The binder covered a largely helical surface of a Fic family protein from Enterobacteriaceae, where hydrophobic side chains lay among polar ones beside a stretch of β-strand. All structures and shifts in binding described here came from computation, not experiment.

Target sequence: LEGKRVREPAKDIQEVRNAIRAYELMPGWHAANISDLLTAHKTLMTGLVDRPGALRGGNVGIYRGTQVIHMAPPAAQVPRLIADLLSWLEHTELHPLIASSVFHYEFEFIHPFADGNGRMGRLWQTLILSPWRQELAWLPVETLI

Starting design, a 63-residue minibinder: DIEKELRKIKKIFIKIAQKYEEEYESAMKNDDDDDDDDDDADSVRISLIILVLIFNALIDEIF

A model of the two together, with the target as the first chain:
Amino acid sequence: LEGKRVREPAKDIQEVRNAIRAYELMPGWHAANISDLLTAHKTLMTGLVDRPGALRGGNVGIYRGTQVIHMAPPAAQVPRLIADLLSWLEHTELHPLIASSVFHYEFEFIHPFADGNGRMGRLWQTLILSPWRQELAWLPVETLI
Amino acid sequence: DIEKELRKIKKIFIKIAQKYEEEYESAMKNDDDDDDDDDDADSVRISLIILVLIFNALIDEIF
Repeated sequence: LEGKRVREPAKDIQEVRNAIRAYELMPGWHAANISDLLTAHKTLMTGLVDRPGALRGGNVGIYRGTQVIHMAPPAAQVPRLIADLLSWLEHTELHPLIASSVFHYEFEFIHPFADGNGRMGRLWQTLILSPWRQELAWLPVETLI
Repeated sequence: DIEKELRKIKKIFIKIAQKYEEEYESAMKNDDDDDDDDDDADSVRISLIILVLIFNALIDEIF
């Protein structure tokens, strides 16, 4: 296989609708709030997975081919690890560029959901950066993309 | 051990990125004299952004 994923057209459309909705709701979310994190996952993954908005209940590994790159922490530890990460985010004095990058690493290391961690990580990076981008609101950022 | 190497890289990223941010802030505070070139602050900010992009690309590749 060339690495392409074969998807049903209806699920591809659902994935796009979910992403658009998540970005529409993002201004009302606080990055360090666990309820908002779970709501965001539910928004992104509704109609795509069995338990949108729920932390994983099982153990997971991350693979490259047949090689295990990372065995994520046990599912029983995920609630505490995420709470610790969000508390760190709330109190950190790191610049948003740095804080969002550290968060991205720690989030993916914990791998708190059964599916959708990559999309959640990128969404949360955007959320963490948004106050800093707001301070540069005079730049036409949409034309730079 | 890949996990140990990633943890080391994260620590190095934080250390270097914080130095760039501190250097940027210092350069911005010293703007008044024209002996200090705004190009120095811009160069430091660009270096920080490149470092951030490289680190995040590594994370996206692995995870």

The binder laid two helices across this surface. Each new design made one change to the parent, meaning the best design up to that point.

The first design put valine in place of Leu6, a first-helix residue that grazed the target's Tyr105. Predicted binding went down sharply, and no reliable pose emerged. Valine is shorter and less suited to helices, either of which may have mattered.

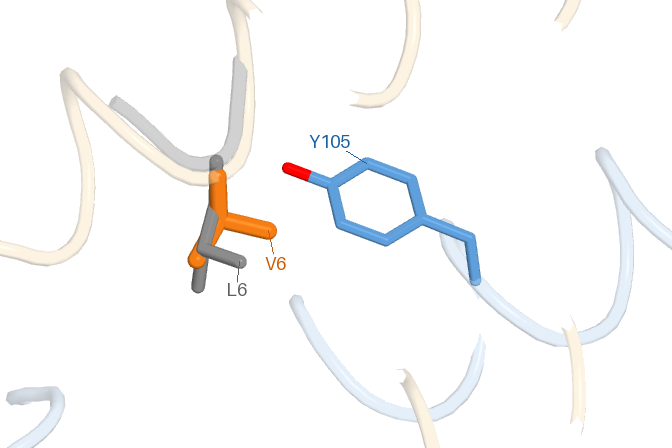
Valine (orange) in place of Leu6 (gray), with the target's Tyr105 (blue). Each close-up shows one of several predicted models, with close polar atoms joined by dashes; the description keeps to bonds found in a majority of the models.

Arginine in place of Phe63 changed the binder's terminal residue, whose ring nestled among the target's Ile62, His70, Tyr105, Glu108 and Phe109. This design was predicted to bind far worse and could not be placed with confidence. A flexible, charged chain presumably made a poor substitute in a largely aromatic pocket.

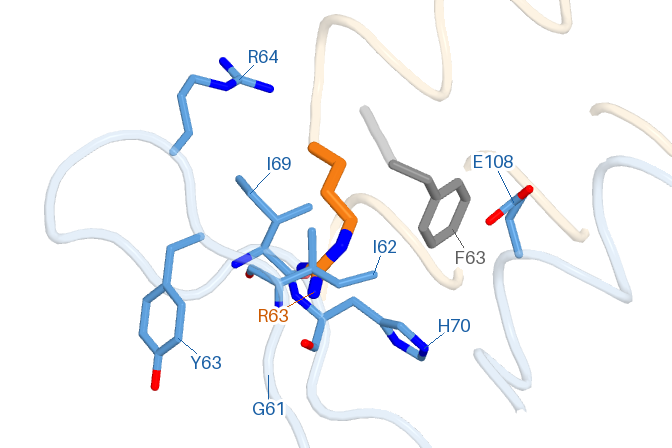
Arginine in place of Phe63, overlaid on the parent's pose, with target residues including Ile62, His70 and Glu108.

Methionine in place of the binder's Ile62 altered the end of the second helix, which brushed the target's Ile62, Arg64 and Ile69. Modelled binding deteriorated, and the pose became uncertain. Such light contacts offered no clear explanation.

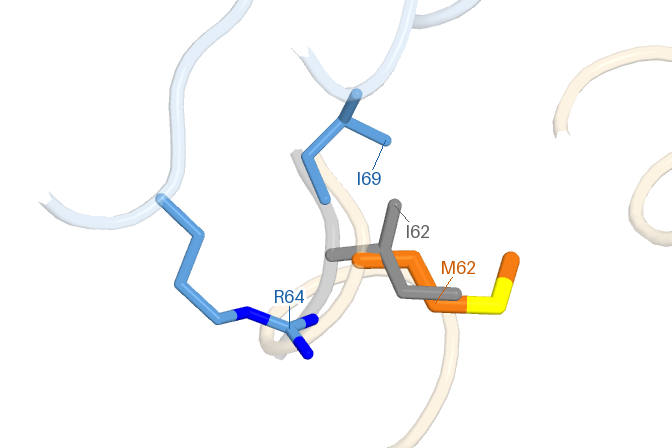
Methionine in place of the binder's Ile62, with the target's Arg64 and Ile69.

Valine in place of Leu48 shortened a second-helix side chain that rested on the target's Leu97. The computed interaction was weaker than the parent's, with no dependable pose. Leucine's extra reach may have been needed to close this hydrophobic contact.

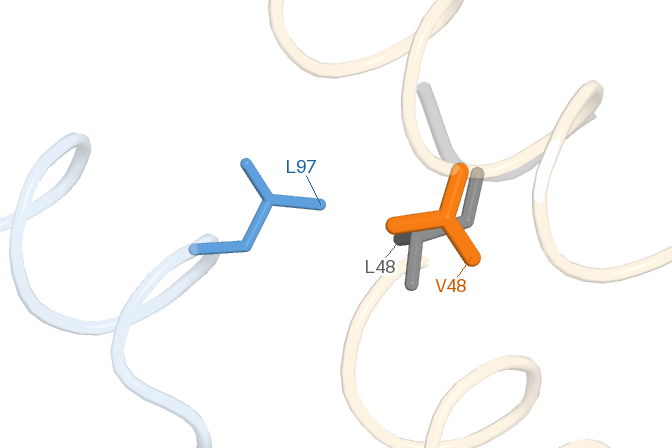
Valine in place of Leu48, with the target's Leu97.

Next came proline in place of Glu21, which leaned on the target's His95 from the first helix. Predicted binding fell steeply, leaving the placement unresolved. Proline lacks the backbone hydrogen that helical bonding requires, so it probably distorted the helix.

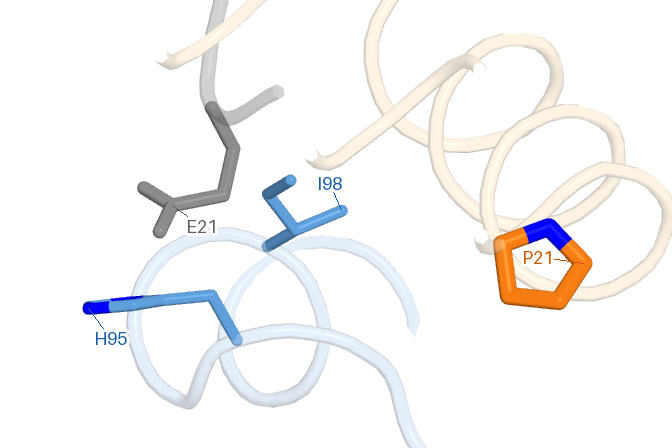
Proline in place of Glu21, overlaid on the parent's pose, with the target's His95 and Ile98.

Isoleucine in place of Lys10 changed a first-helix residue that lay against the target's Tyr105 and formed a salt bridge with its Glu106. The design was expected to bind worse, and its pose was unreliable. Leaving Glu106 without this polar partner was a plausible cause.

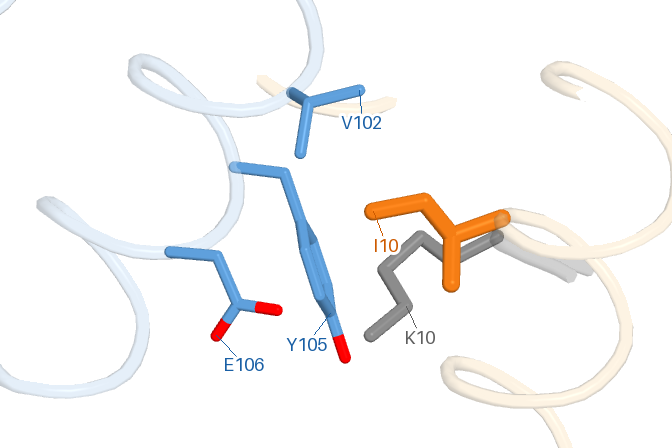
Isoleucine in place of Lys10, with the target's Val102, Tyr105 and Glu106.

Farther along that helix, isoleucine went in place of Gln18, which touched the target's Leu94 and Ile98. Modelled binding improved, and this design became the parent. Ile18 contacted only Leu94, so the benefit probably came from matching a nonpolar side chain to a nonpolar patch.

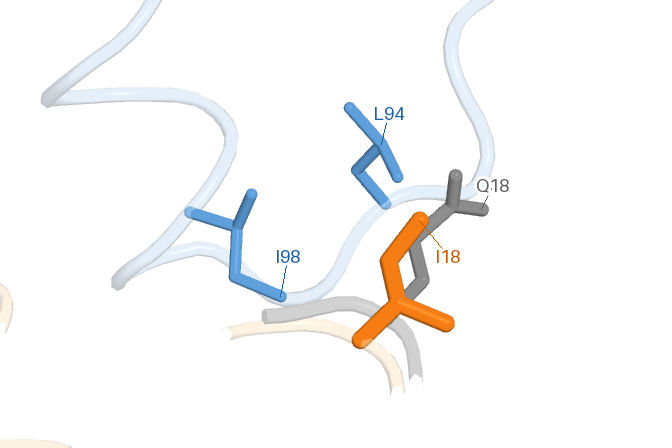
Isoleucine in place of Gln18, with the target's Leu94 and Ile98.

Valine in place of Glu21 revisited the contact with the target's His95. The computed interaction roughly matched the parent's, and the change was not kept. Val21 met the target's His95 and Ile98, while the binder's Arg45 reached the target's Trp138, but these additions brought no evident benefit.

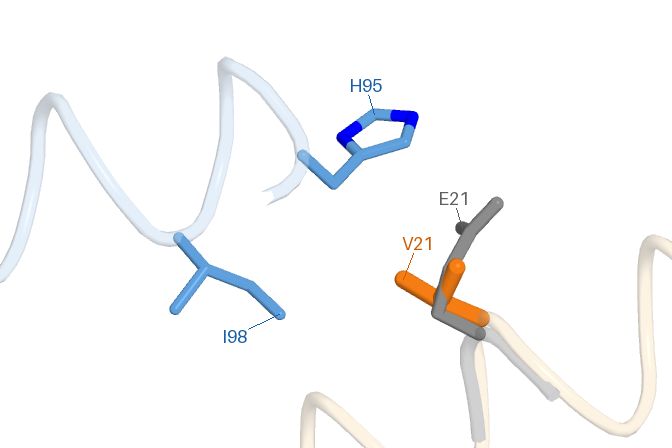
Valine in place of Glu21, with the target's His95 and Ile98.

In the second helix, leucine went in place of Asp60, which hydrogen-bonded to the target's His104. Predicted binding went down. Leucine only skimmed the histidine, and the lost bond apparently outweighed gains elsewhere: a backbone hydrogen bond between the binder's Leu6 and the target's Tyr105, and contact between the binder's Phe13 and the target's Val102.

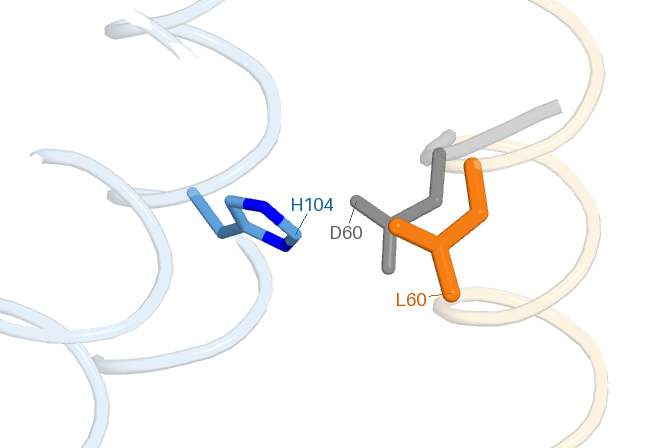
Leucine in place of Asp60, with the target's His104.

Leucine in place of Ile59 reshaped a second-helix side chain seated against the target's His104, Tyr105 and Glu108. This design was predicted to bind much worse and had no convincing pose. Since the two residues are isomers, the likely issue was shape, with leucine branching farther from the backbone.

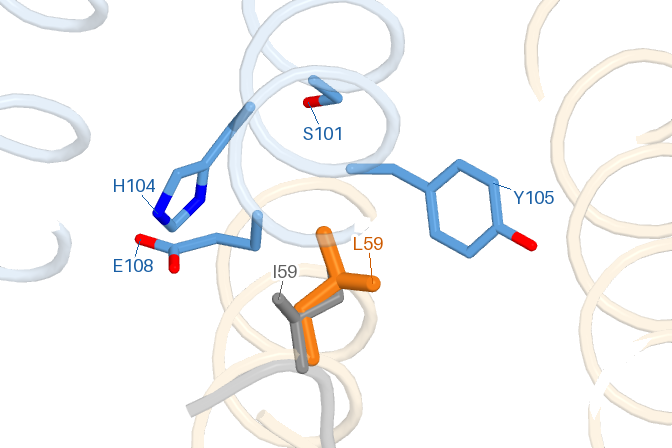
Leucine in place of Ile59, with the target's Ser101, His104, Tyr105 and Glu108.

Asparagine in place of Ile59 offered those same target residues an amide. Modelled binding deteriorated severely, and the binder's position was uncertain. Asparagine branches where leucine does, and burying its polar group may have added a further cost.

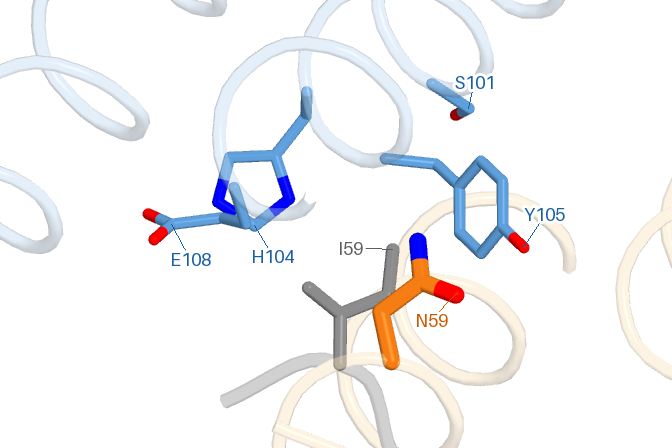
Asparagine in place of Ile59, with the target's Ser101, His104, Tyr105 and Glu108.

One helical turn away, methionine went in place of Phe55, which pressed on the target's Ser101 and Tyr105. The computed interaction was far weaker than the parent's, without a trustworthy pose. Hydrophobicity alone seemed unable to replace a broad, rigid ring.

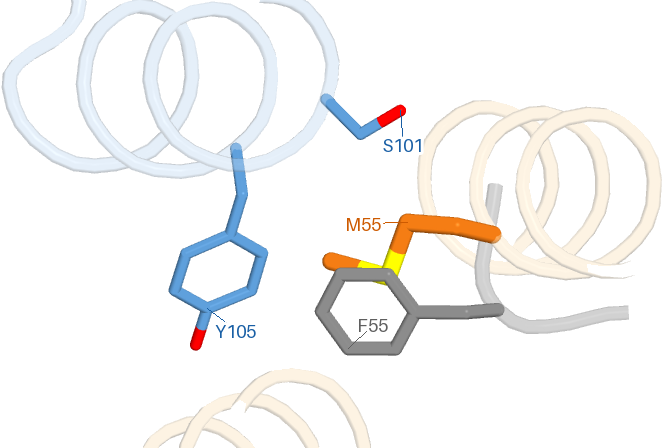
Methionine in place of Phe55, with the target's Ser101 and Tyr105.

Tyrosine in place of Phe63 added a hydroxyl to the ring held among the target's Ile62, His70, Tyr105, Glu108 and Phe109. Predicted binding dropped sharply, and no pose was well supported. The pocket perhaps lacked room for the hydroxyl, or a well-placed partner for it.

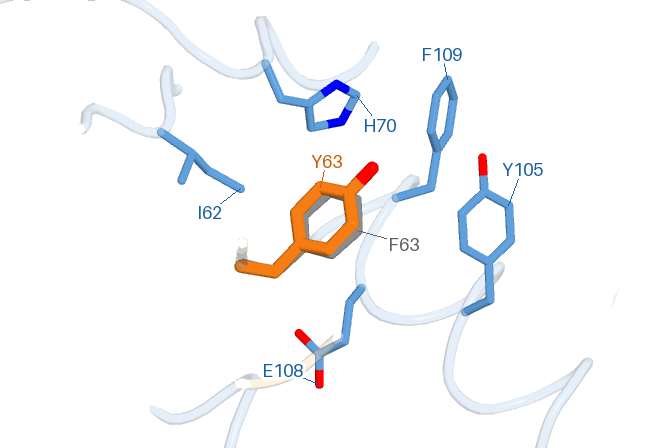
Tyrosine in place of Phe63, with the target's Ile62, His70, Tyr105, Glu108 and Phe109.

Valine in place of Ile59 took one carbon from the side chain facing the target's His104, Tyr105 and Glu108. The design was expected to bind better and became the parent, retaining Ile18. Val59 kept those contacts, while the binder's Arg45 gained the target's Trp132 and the binder's Leu53 gained the target's Leu144 and Ile145. Keeping isoleucine's β-branch, the fork next to the backbone, with less bulk may have let the helix settle closer.

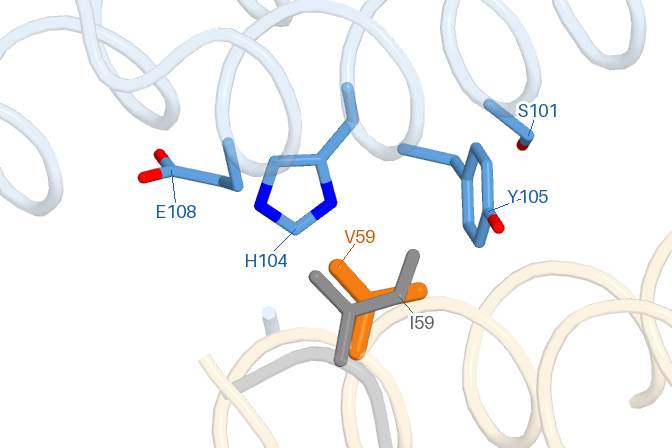
Valine in place of Ile59, with the target's Ser101, His104, Tyr105 and Glu108.

Tyrosine in place of Lys10 changed the residue that lay on the target's Tyr105 and paired with its Glu106. Modelled binding improved, making this the new parent. Tyr10 packed against the target's Val102, Tyr105 and Glu106 and hydrogen-bonded to that glutamate. Unlike isoleucine, it apparently supplied both a wide packing surface and a polar partner.

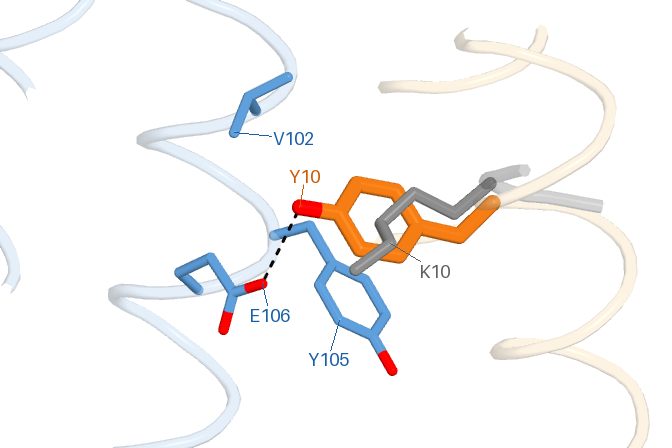
Tyrosine in place of Lys10, with the target's Val102, Tyr105 and Glu106.

Tyrosine in place of Glu21 brought a ring to the contact with the target's His95. The computed interaction was weaker than the parent's. Tyr21 still touched His95, but the binder's Arg45 lost the hydrogen bond it made to that histidine in the parent. The glutamate may have helped position the arginine.

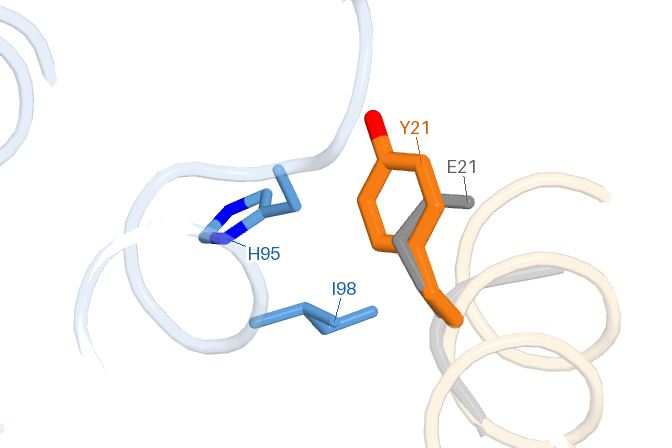
Tyrosine in place of Glu21, with the target's His95 and Ile98.

Isoleucine went in place of Arg7, a first-helix residue that hydrogen-bonded to the target's Tyr105 in the parent. Predicted binding fell a long way. Ile7 scarcely reached the tyrosine, and although the binder's Glu21 gained contact with the target's Ile98, the binder's Arg45 lost its bond to the target's His95. The missing hydrogen bonds probably contributed to the decline.

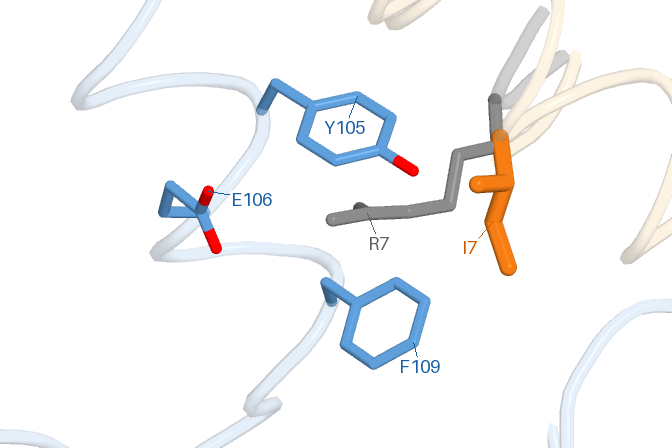
Isoleucine in place of Arg7, with the target's Tyr105, Glu106 and Phe109.

Leucine in place of Ile18 moved the branch in the side chain resting on the target's Leu94. This design was predicted to bind worse. Leu18 only brushed the target's Leu94 and Ile98, and the binder's Ile14 lost contact with the target's Val102, suggesting that shape mattered alongside hydrophobicity.

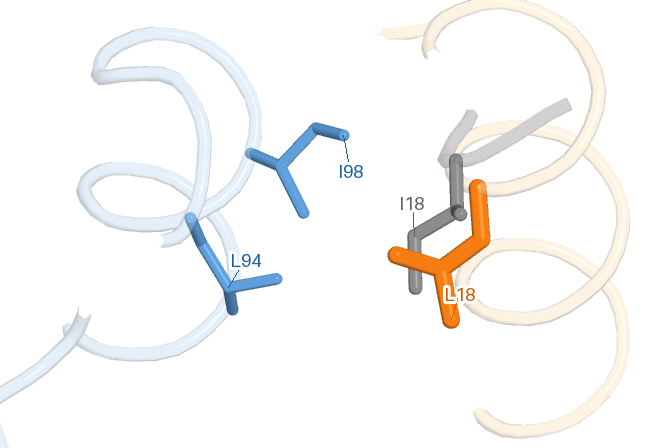
Leucine in place of Ile18, with the target's Leu94 and Ile98.

Lysine went in place of Leu6, which in this parent sat against the target's Tyr105. Modelled binding deteriorated greatly, and the complex could not be confidently arranged. Together with the valine result, this suggested a need for both leucine's shape and its nonpolar character.

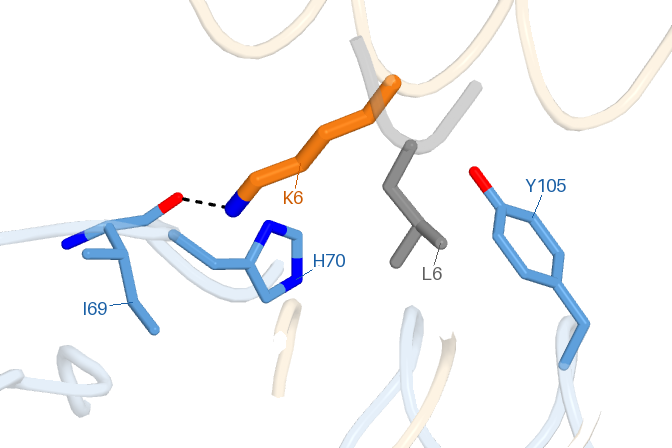
Lysine in place of Leu6, with the target's Ile69, His70 and Tyr105.

The best design overall carried tyrosine in place of Lys10, isoleucine in place of Gln18 and valine in place of Ile59. It was predicted to bind far better than the starting design, with a confidently modelled interface.

Final sequence: DIEKELRKIYKIFIKIAIKYEEEYESAMKNDDDDDDDDDDADSVRISLIILVLIFNALVDEIF

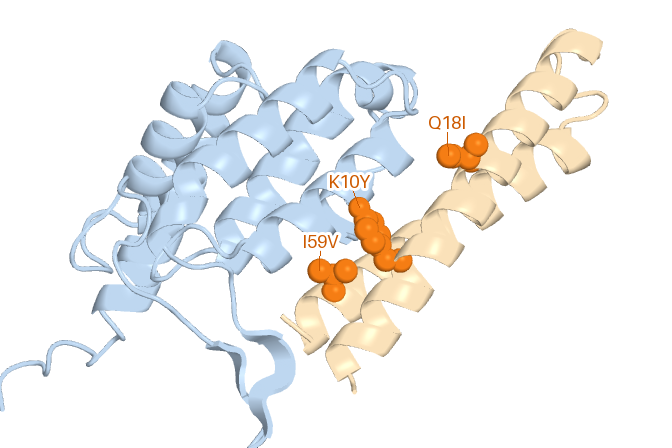
The final complex, with the target pale blue, the binder pale orange and the changed side chains as orange spheres.

Taken together, the predictions favored a binder that surrounded the target's Tyr105 with closely fitted side chains: leucine at 6, hydrogen-bonding arginine at 7, phenylalanine at 55 and 63, and small, β-branched valine at 59. Tyrosine at 10 joined this cluster while also bonding to the target's Glu106. On the target's hydrophobic patch, they favored isoleucine at binder position 18 against Leu94 and leucine at 48 against Leu97. The target's His104 was best served by polar partners, namely the binder's Asp60 and probably its Asn56, which was never varied.

Binder position 21 tolerated valine as well as glutamate, but not proline or tyrosine. The predictions also disfavored shortening the leucines at 6 and 48, adding charge at 6 or 63, and trading polar partners at 7, 10 or 60 for plain hydrocarbon. Even conservative changes, such as leucine at 18 or 59, methionine at 55 and tyrosine at 63, lowered predicted binding, so this surface appeared to reward exact shape as well as suitable chemistry.